The starting design is a 72-residue minibinder with an opening loop and three helices, modelled against a helix-turn-helix type 11 domain-containing protein from Methylophilaceae.

Target sequence: MVTKHDLMAVMVFHCGNRYGISAKQIAKQLDIPERRVRHLVTKCREDGIAICGHPSTGYFVAQTAAEMQETLDFLKDRALHSLKLASTLSKLPMADLIGQLHLRT

Starting binder sequence: QEYDDVPLSEEQGKEFIKAIKKLAKSKDPEEVKKAFLKAMDDFQKKNGITISEASVKSKMNIFVKYWKIINQ

Modelled complex:
């Protein structure tokens, strides 16, 4: 079974924002589907592991607070954008939508 | 000059991961450090690769840091 430790064994070769690796290449090295890679990355991030990345750079391990901040800003901007779209469609302020994160069918 | 990013071939990645999987069973960080260094040394010898001592130590420190977090 491929685990978070196995993902981290790959990721130690990809430290710094210039050395990102795609989910596709991680999937090849771990012999798992790309969706499984994204799941493992999410689980590592939930543990507080500094796996950073976005569509333009691939995944990498942050070596500095600045690199970590770049990824946090990216994730924050995406979350705010999604809330802004929801606010526009619902005609509700973002604060109200935060209280209603469970409203879906 | 530092050669931090040696792309792993599909087979090289699988071999390294196999060597590392035994580390996930240890609760002692010093055992994990020693085993990581051995796995890296074996990896370098088998693949004819030289990774700087500074780079190996950096990779070991990152791996051990996150190994502790995963095992919390």
């Amino acid at each position: 079974m491929v685990t978070k430790h196995d993902l981290m064994a790959v990721m130690v070769f990809h430290c710094g924002n210039r050395y990102g690796i795609s989910a596709k290449q991680i999937a090849k090295q771990l012999d798992i589907p790309e969706r499984r890679v994204r799941h493992l990355v999410t689980k590592c991030r939930e543990d507080g592991i500094a796996i950073c990345g976005h569509p333009s750079t691939g995944y990498f391990v942050a070596q500095t607070a600045a690199e970590m901040q770049e990824t946090l800003d990216f994730l924050k901007d995406r979350a705010l954008h999604s809330l802004k779209l929801a606010s526009t469609l619902s005609k509700l302020p973002m604060a109200d939508l935060i209280g209603q994160l469970h409203l879906r069918t | 000059q530092e050669y931090d990013d040696v792309p792993l071939s599909e087979e090289q990645g699988k071999e390294f991961i196999k060597a590392i999987k035994k580390l996930a069973k240890s609760k002692d960080p010093e055992e994990v450090k020693k085993a990581f260094l051995k796995a890296m040394d074996d990896f370098q010898k088998k693949n004819g690769i030289t990774i700087s001592e500074a780079s190996v130590k950096s990779k070991m420190n990152i791996f051990v840091k996150y190994w502790k977090i995963i095992n919390q």

Every structure and binding effect described here is computed, and none is measured.

The binder's first and third helices form most of the interface. Its Phe16, Phe36, Met40, Phe43 and Phe63 gather around a nonpolar patch made of target Met8, Ala9, Val12 and Phe13. Farther along the third helix, binder Tyr66 and Ile70 reach target Ile49, while binder Lys21, on the first helix, lies against target Asp6. Each candidate is made from the best design so far, called the working design, and compared with it.

## Candidate 1

What happens when binder Asp4 goes to Glu and Tyr66 to Ile?

Predicted binding is weaker, and the starting design stays. Tyr66 normally rests on target Met8 and Ile49, whereas Asp4 has no lasting contact. The candidate cannot be placed reliably on the target, so it is only an inference that isoleucine lacks the ring's reach.

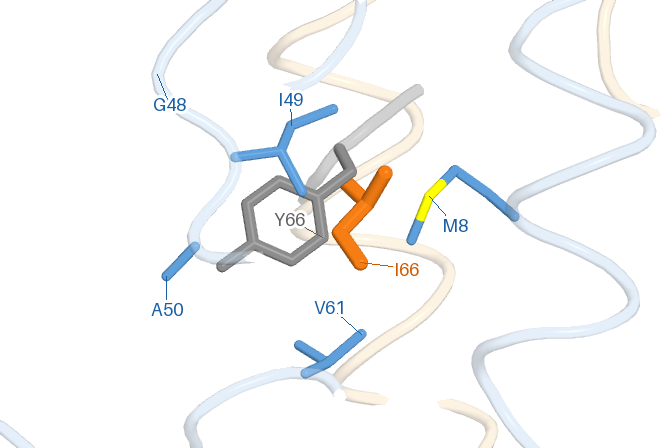
Binder Tyr66 to Ile near target Met8, Ile49 and Val61, with the old side chain gray, the new one orange and target residues blue. These views use one predicted model apiece and draw its polar contacts as dashes; the text goes by what most predictions agree on, which may be fewer bonds.

## Candidate 2

How does the binder fare with Lys21 to Arg and Asn71 to Asp?

The pair is predicted to improve binding and is carried forward. Arg21 stays against target Asp6, adding a salt bridge to it and a hydrogen bond to the backbone of target Met1. Asp71 loses the hydrogen bond to target His5 in this model, and binder Ala24 and Phe43 also lose contacts. Arginine's broad, charged tip suits a carboxylate and plausibly explains the gain, though neither substitution is tested alone.

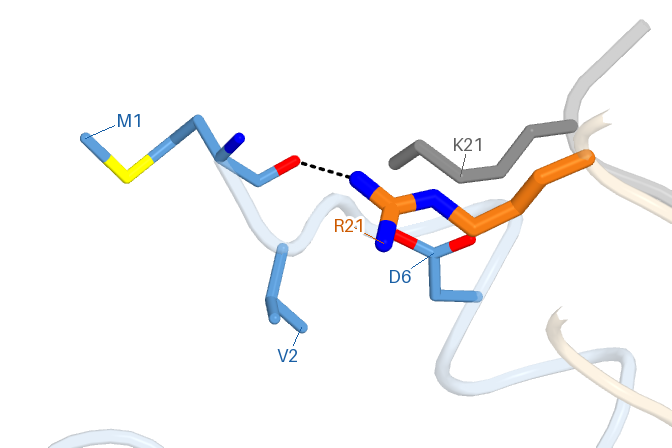
Binder Lys21 to Arg beside target Met1, Val2 and Asp6.

## Candidate 3

What follows from changing binder Glu2 to Arg and Ile70 to Phe?

This candidate scores far below the working design and is dropped. Ile70 fits among target Lys4, His5 and Ile49; phenylalanine keeps the first two but meets Cys44 in place of Ile49. Binder position 2 gives up only faint contact with target Arg18 and Tyr19. The ring may fit poorly, and a positive charge near target Arg18 may add to the cost.

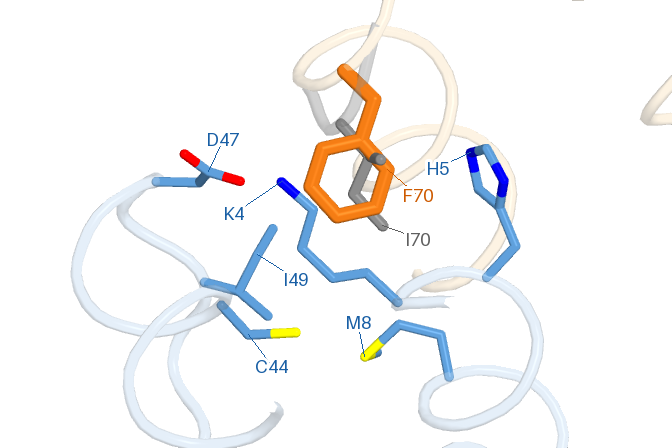
Binder Ile70 to Phe among target Lys4, His5, Cys44 and Ile49.

## Candidate 4

In the binder's third helix, what do Lys59 to Ile and Ile62 to Met do?

They are predicted to weaken binding, so neither is kept. Ile59 still touches target Val12 and Phe13 but cannot make lysine's hydrogen bond to the Val12 backbone. Met62 keeps target Val12 and adds Cys15, while binder Phe36 loses Val12. Several new contacts along the third helix apparently fail to offset the losses.

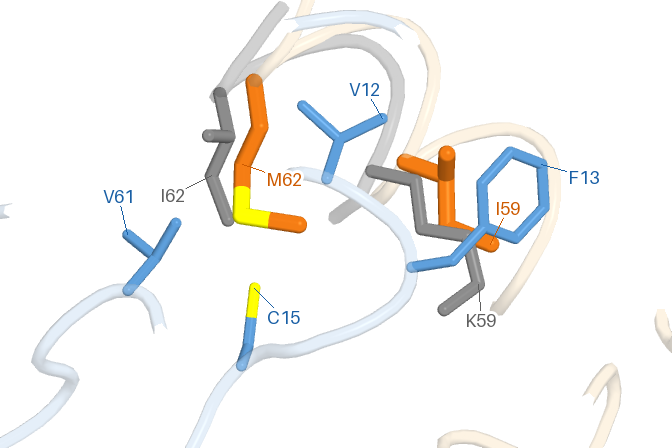
Binder Lys59 to Ile and Ile62 to Met with target Val12, Phe13 and Cys15.

## Candidate 5

What is the effect of binder Arg21 to Ile together with Lys59 to Ser?

Predicted binding is much weaker, and the working design stands. Isoleucine cannot reproduce the salt bridge to target Asp6, and serine is probably too short to reach the backbone of target Val12. No dependable bound arrangement emerges, so these explanations rest on the old contacts.

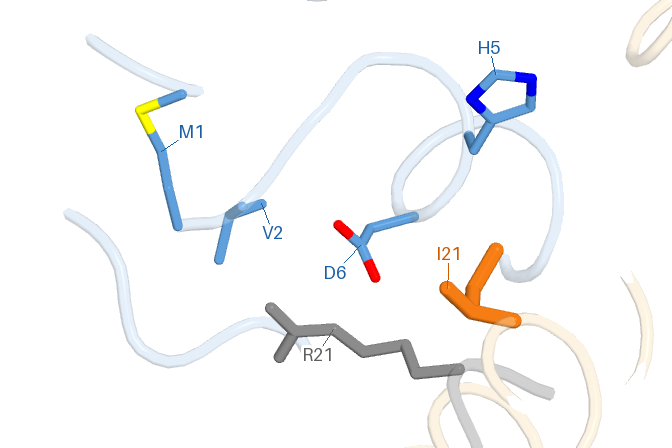
Binder Arg21 to Ile near target Met1, His5 and Asp6.

## Candidate 6

How do Asp5 to His and Leu8 to Pro in the binder's opening loop turn out?

They are computed to be favorable, and both join the working design. Pro8 keeps leucine's contact with target Phe13, which binder His5 now grazes where aspartate has no steady partner. Binder Pro7, Phe16 and Phe43 gain contacts with target His14, Ala9 and Phe13, respectively, although binder Arg21 loses its bond to target Met1 and binder Ile62 leaves target Val12. Proline may help by restricting the loop's shape.

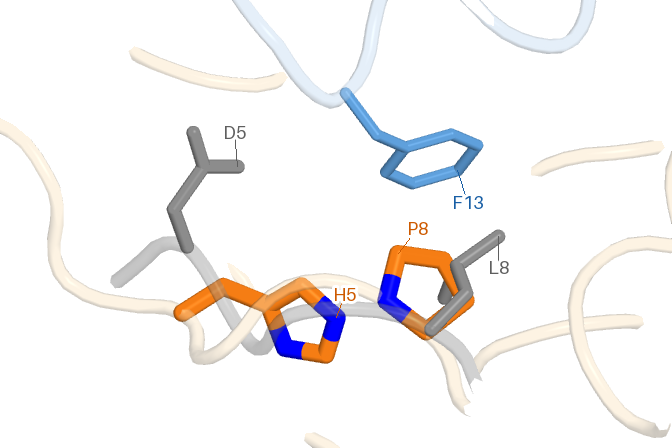
Binder Leu8 to Pro and Asp5 to His around target Phe13.

## Candidate 7

Where do binder Pro8 to Met and Gly13 to His leave the design?

It scores below the working design and is set aside. Met8 still lies on target Phe13, and binder His13 hydrogen-bonds to target Gln29, which glycine only brushes. However, binder Ile17 loses Gln29, and the recently gained contacts of binder Pro7 and Phe16 disappear. A new hydrogen bond may be worth less than the packing lost around it.

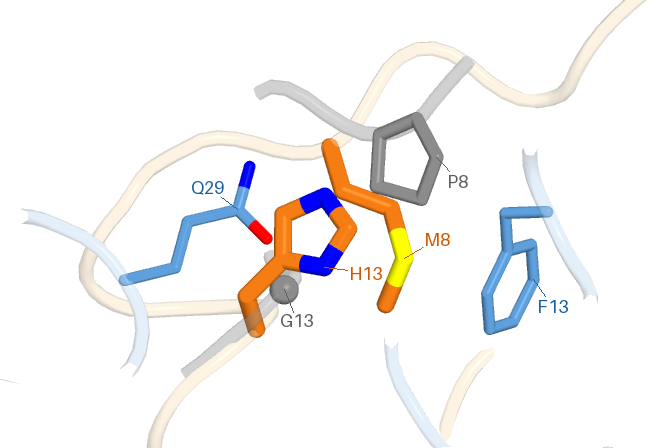
Binder Gly13 to His and Pro8 to Met with target Phe13 and Gln29.

## Candidate 8

What comes of binder Glu10 to Ala plus Ile70 to Leu?

The substitutions are predicted to impair binding and are discarded. Ala10 still meets target Lys28, and Leu70 retains target Lys4, His5 and Ile49, so the contacts do not explain the decline. Lost charge attraction and altered side-chain branching are both possible causes.

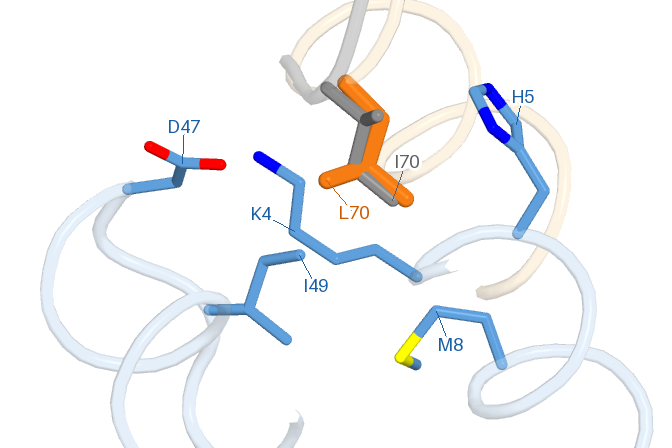
Binder Ile70 to Leu among target Lys4, His5 and Ile49.

## Candidate 9

How does predicted binding respond to binder Ile20 to Met and Phe63 to Tyr?

It stays about the same, and the working design is retained. Met20 takes over the contact with target Ala9, and Tyr63 covers target Met8, Ala9 and Val12 as phenylalanine does. Both replacements appear to preserve the nonpolar surface this patch needs.

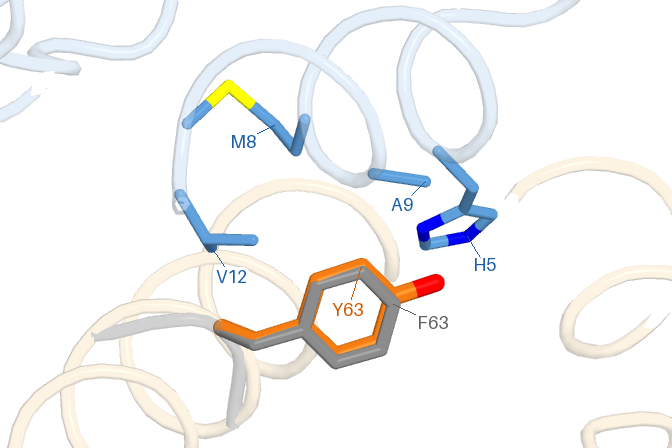
Binder Phe63 to Tyr facing target Met8, Ala9 and Val12.

## Candidate 10

What results from binder Pro7 to Lys and Ser55 to Ala?

Predicted binding is stronger, making this the new working design. The contacts offer no clear reason: Lys7 only skims target His14, where proline packs, and binder position 55 has no stable target contact before or after. Alanine might steady the third helix, since it favors helices more than serine does.

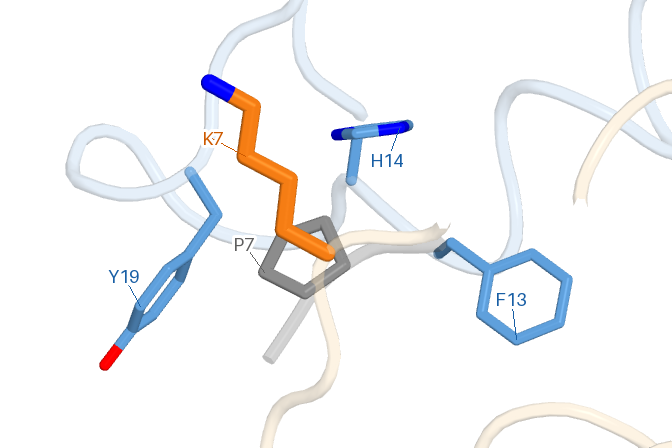
Binder Pro7 to Lys near target Phe13, His14 and Tyr19.

## Candidate 11

What if binder Phe63 to Tyr is paired with Asp71 to Asn?

The candidate scores level with the working design and is not adopted. Tyr63 keeps target Met8 and Val12 but loses Ala9. Binder Asp71 now hydrogen-bonds to target His5 in the working design, and asparagine does likewise. This apparent interchangeability hints that Arg21 drives the gain in candidate 2.

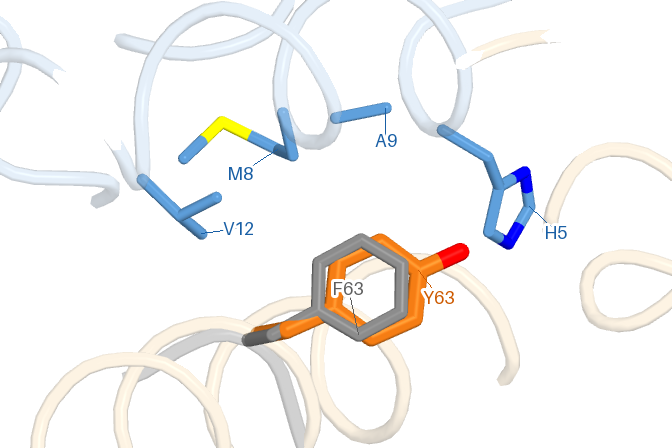
Binder Phe63 to Tyr beside target His5, Met8, Ala9 and Val12.

## Candidate 12

How does the binder do with Pro8 to Asn and Tyr66 to Asn?

The combination is computed to be unfavorable and is left behind. Binder Asn8 loses proline's hold on target Phe13. Asn66 still reaches target Met8 and Ile49, but a small polar amide is probably a poorer partner for them than an aromatic ring. Either substitution could account for the result.

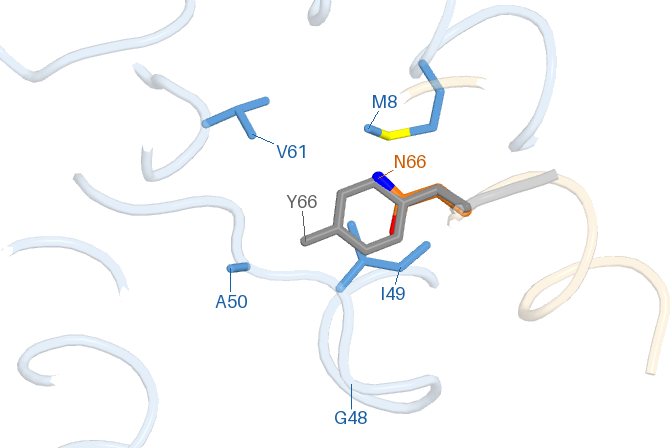
Binder Tyr66 to Asn near target Met8, Ile49 and Val61.

## Candidate 13

What do binder Ile70 to Leu and Asp71 to Asn yield together?

They are predicted to weaken binding, and neither is retained. Both positions keep their partners, while binder Phe63 loses target Ala9 and binder Phe16 gains target Val12. Asn71 appears harmless in candidate 11, and Leu70 also accompanies the decline in candidate 8, suggesting that the site prefers isoleucine's shape.

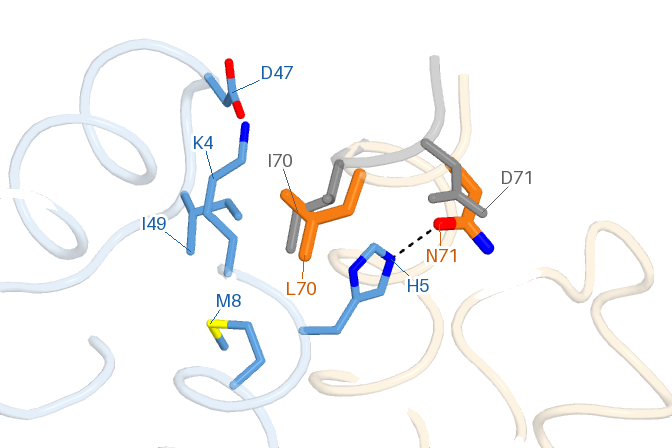
Binder Ile70 to Leu and Asp71 to Asn with target Lys4, His5 and Ile49.

## Candidate 14

How do binder Val6 to Ile and Ile62 to Thr compare with the working design?

Predicted binding is essentially unchanged, so the working design stays. Either residue at binder position 6 only brushes target Phe13. Ile62 lightly touches target Cys15 and Val61, and threonine just Val61. Both positions seem peripheral, although binder Phe63 does lose target Val12.

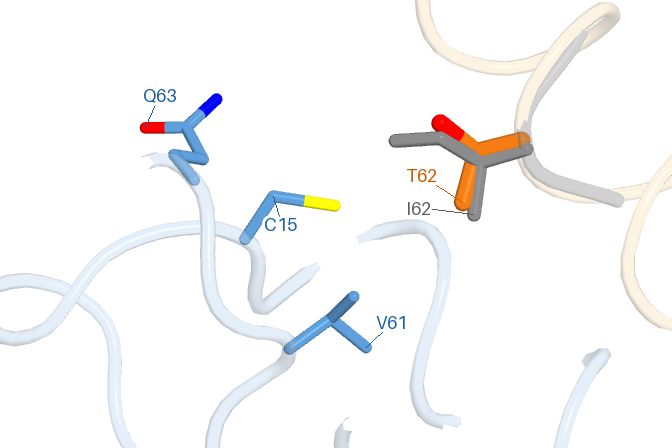
Binder Ile62 to Thr near target Cys15, Val61 and Gln63.

## Candidate 15

What happens when binder Glu10 to Ala accompanies Ile62 to Thr?

The candidate scores about even with the working design and is not carried forward. Ala10 makes only glancing contact with target Lys28 and Gln29, Thr62 remains at the fringe, and binder Ile20 loses target Ala9. Glutamate's packing on target Lys28 thus looks dispensable, which further implicates Leu70 in candidate 8.

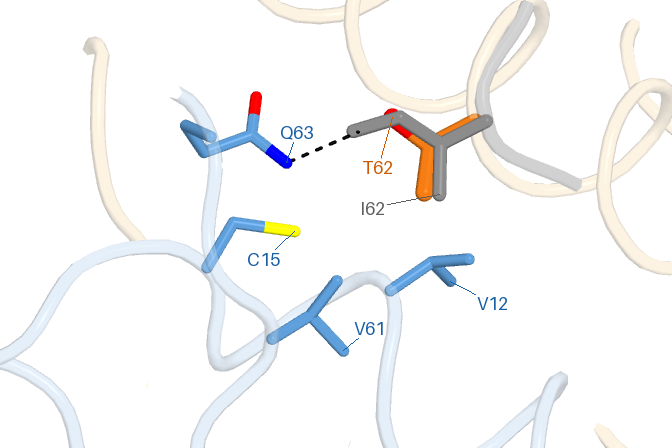
Binder Ile62 to Thr with target Val12, Cys15 and Val61.

## Candidate 16

What is the outcome of binder Phe16 to Glu and Phe36 to Tyr?

They are predicted to impair binding severely and are rejected. Glu16 keeps target Phe13 but loses Ala9, while Tyr36 stays on target Val12. The binder shifts, its Ile17 trading target Asp6 and Gln29 for Ala9 and Phe13. Placing a charge against a nonpolar patch is a likely cause, though the added hydroxyl may contribute.

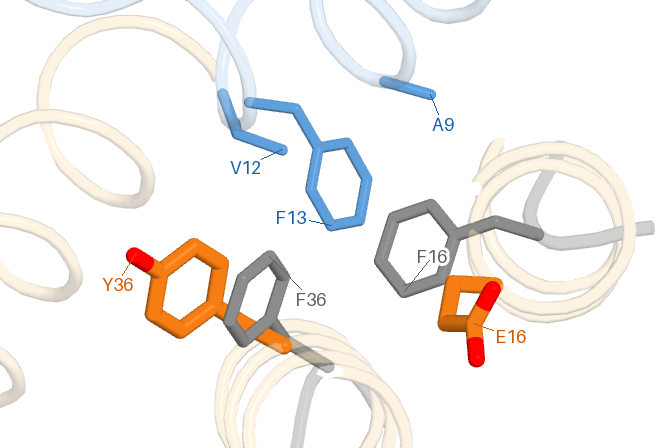
Binder Phe16 to Glu and Phe36 to Tyr around target Ala9, Val12 and Phe13.

## Candidate 17

In the binder's second helix, what follows from Phe36 to Ile and Phe43 to Tyr?

The result scores far below the working design, which remains in place. The original rings lie on target Val12 and Phe13, respectively, and the altered binder finds no convincing position. A smaller side chain at one site and a hydroxyl at the other may upset the interface or the binder's own core.

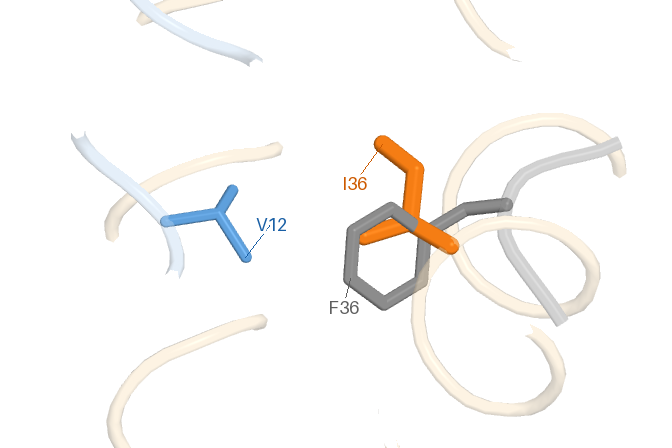
Binder Phe36 to Ile beside target Val12.

## Candidate 18

How does the binder fare with Trp67 to Thr and Ile70 to Gln?

The pair is computed to be strongly unfavorable and is not kept. Thr67 stays against target His5 and adds a hydrogen bond, but binder Asp71 loses its own bond to that residue. Gln70 leaves target His5 and Ile49 and merely grazes Lys4. Polar side chains seem unable to replace the nonpolar bulk here.

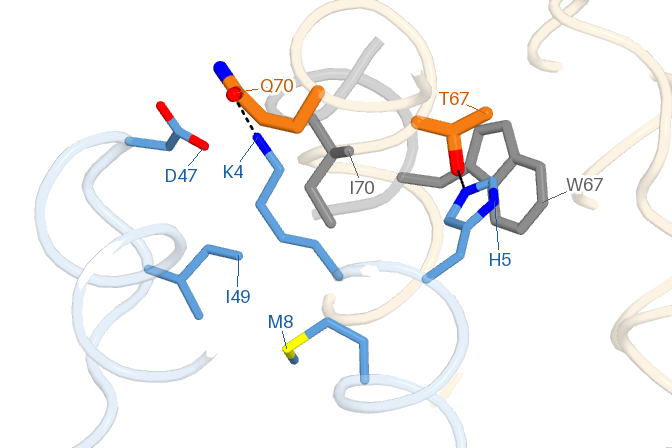
Binder Ile70 to Gln and Trp67 to Thr near target Lys4, His5 and Ile49.

## What the target favors

The best design overall is candidate 10, whose predicted binding is far stronger than that of the start and whose interface is modelled with confidence. It carries Asp5 to His, Pro7 to Lys, Leu8 to Pro, Lys21 to Arg, Ser55 to Ala and Asn71 to Asp.

Final binder sequence: QEYDHVKPSEEQGKEFIKAIRKLAKSKDPEEVKKAFLKAMDDFQKKNGITISEAAVKSKMNIFVKYWKIIDQ

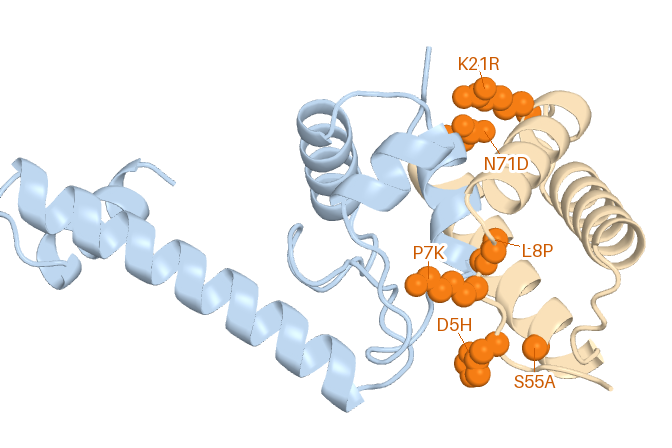
The whole final complex, with the target pale blue, the binder pale orange and side chains that differ from the start as orange spheres.

The predictions favor a nonpolar, largely aromatic cover for target Met8, Ala9, Val12 and Phe13, supplied by binder Phe16, Phe36, Met40, Phe43, Phe63 and Tyr66, with Pro8 contributing from the loop. They also favor isoleucine at binder position 70, against target Lys4, His5 and Ile49, with Trp67 alongside. At the polar edges, they prefer binder Arg21 paired with target Asp6 and binder Lys59 bonded to the target Val12 backbone.

Binder positions 6, 10, 20, 62, 63 and 71 appear to tolerate the modest changes tried. The predictions argue against making the nonpolar cover charged or smaller, removing the long basic side chains at 21 and 59, or replacing Ile70, even with leucine. Because every candidate changes two residues, each of these single-position preferences remains an inference.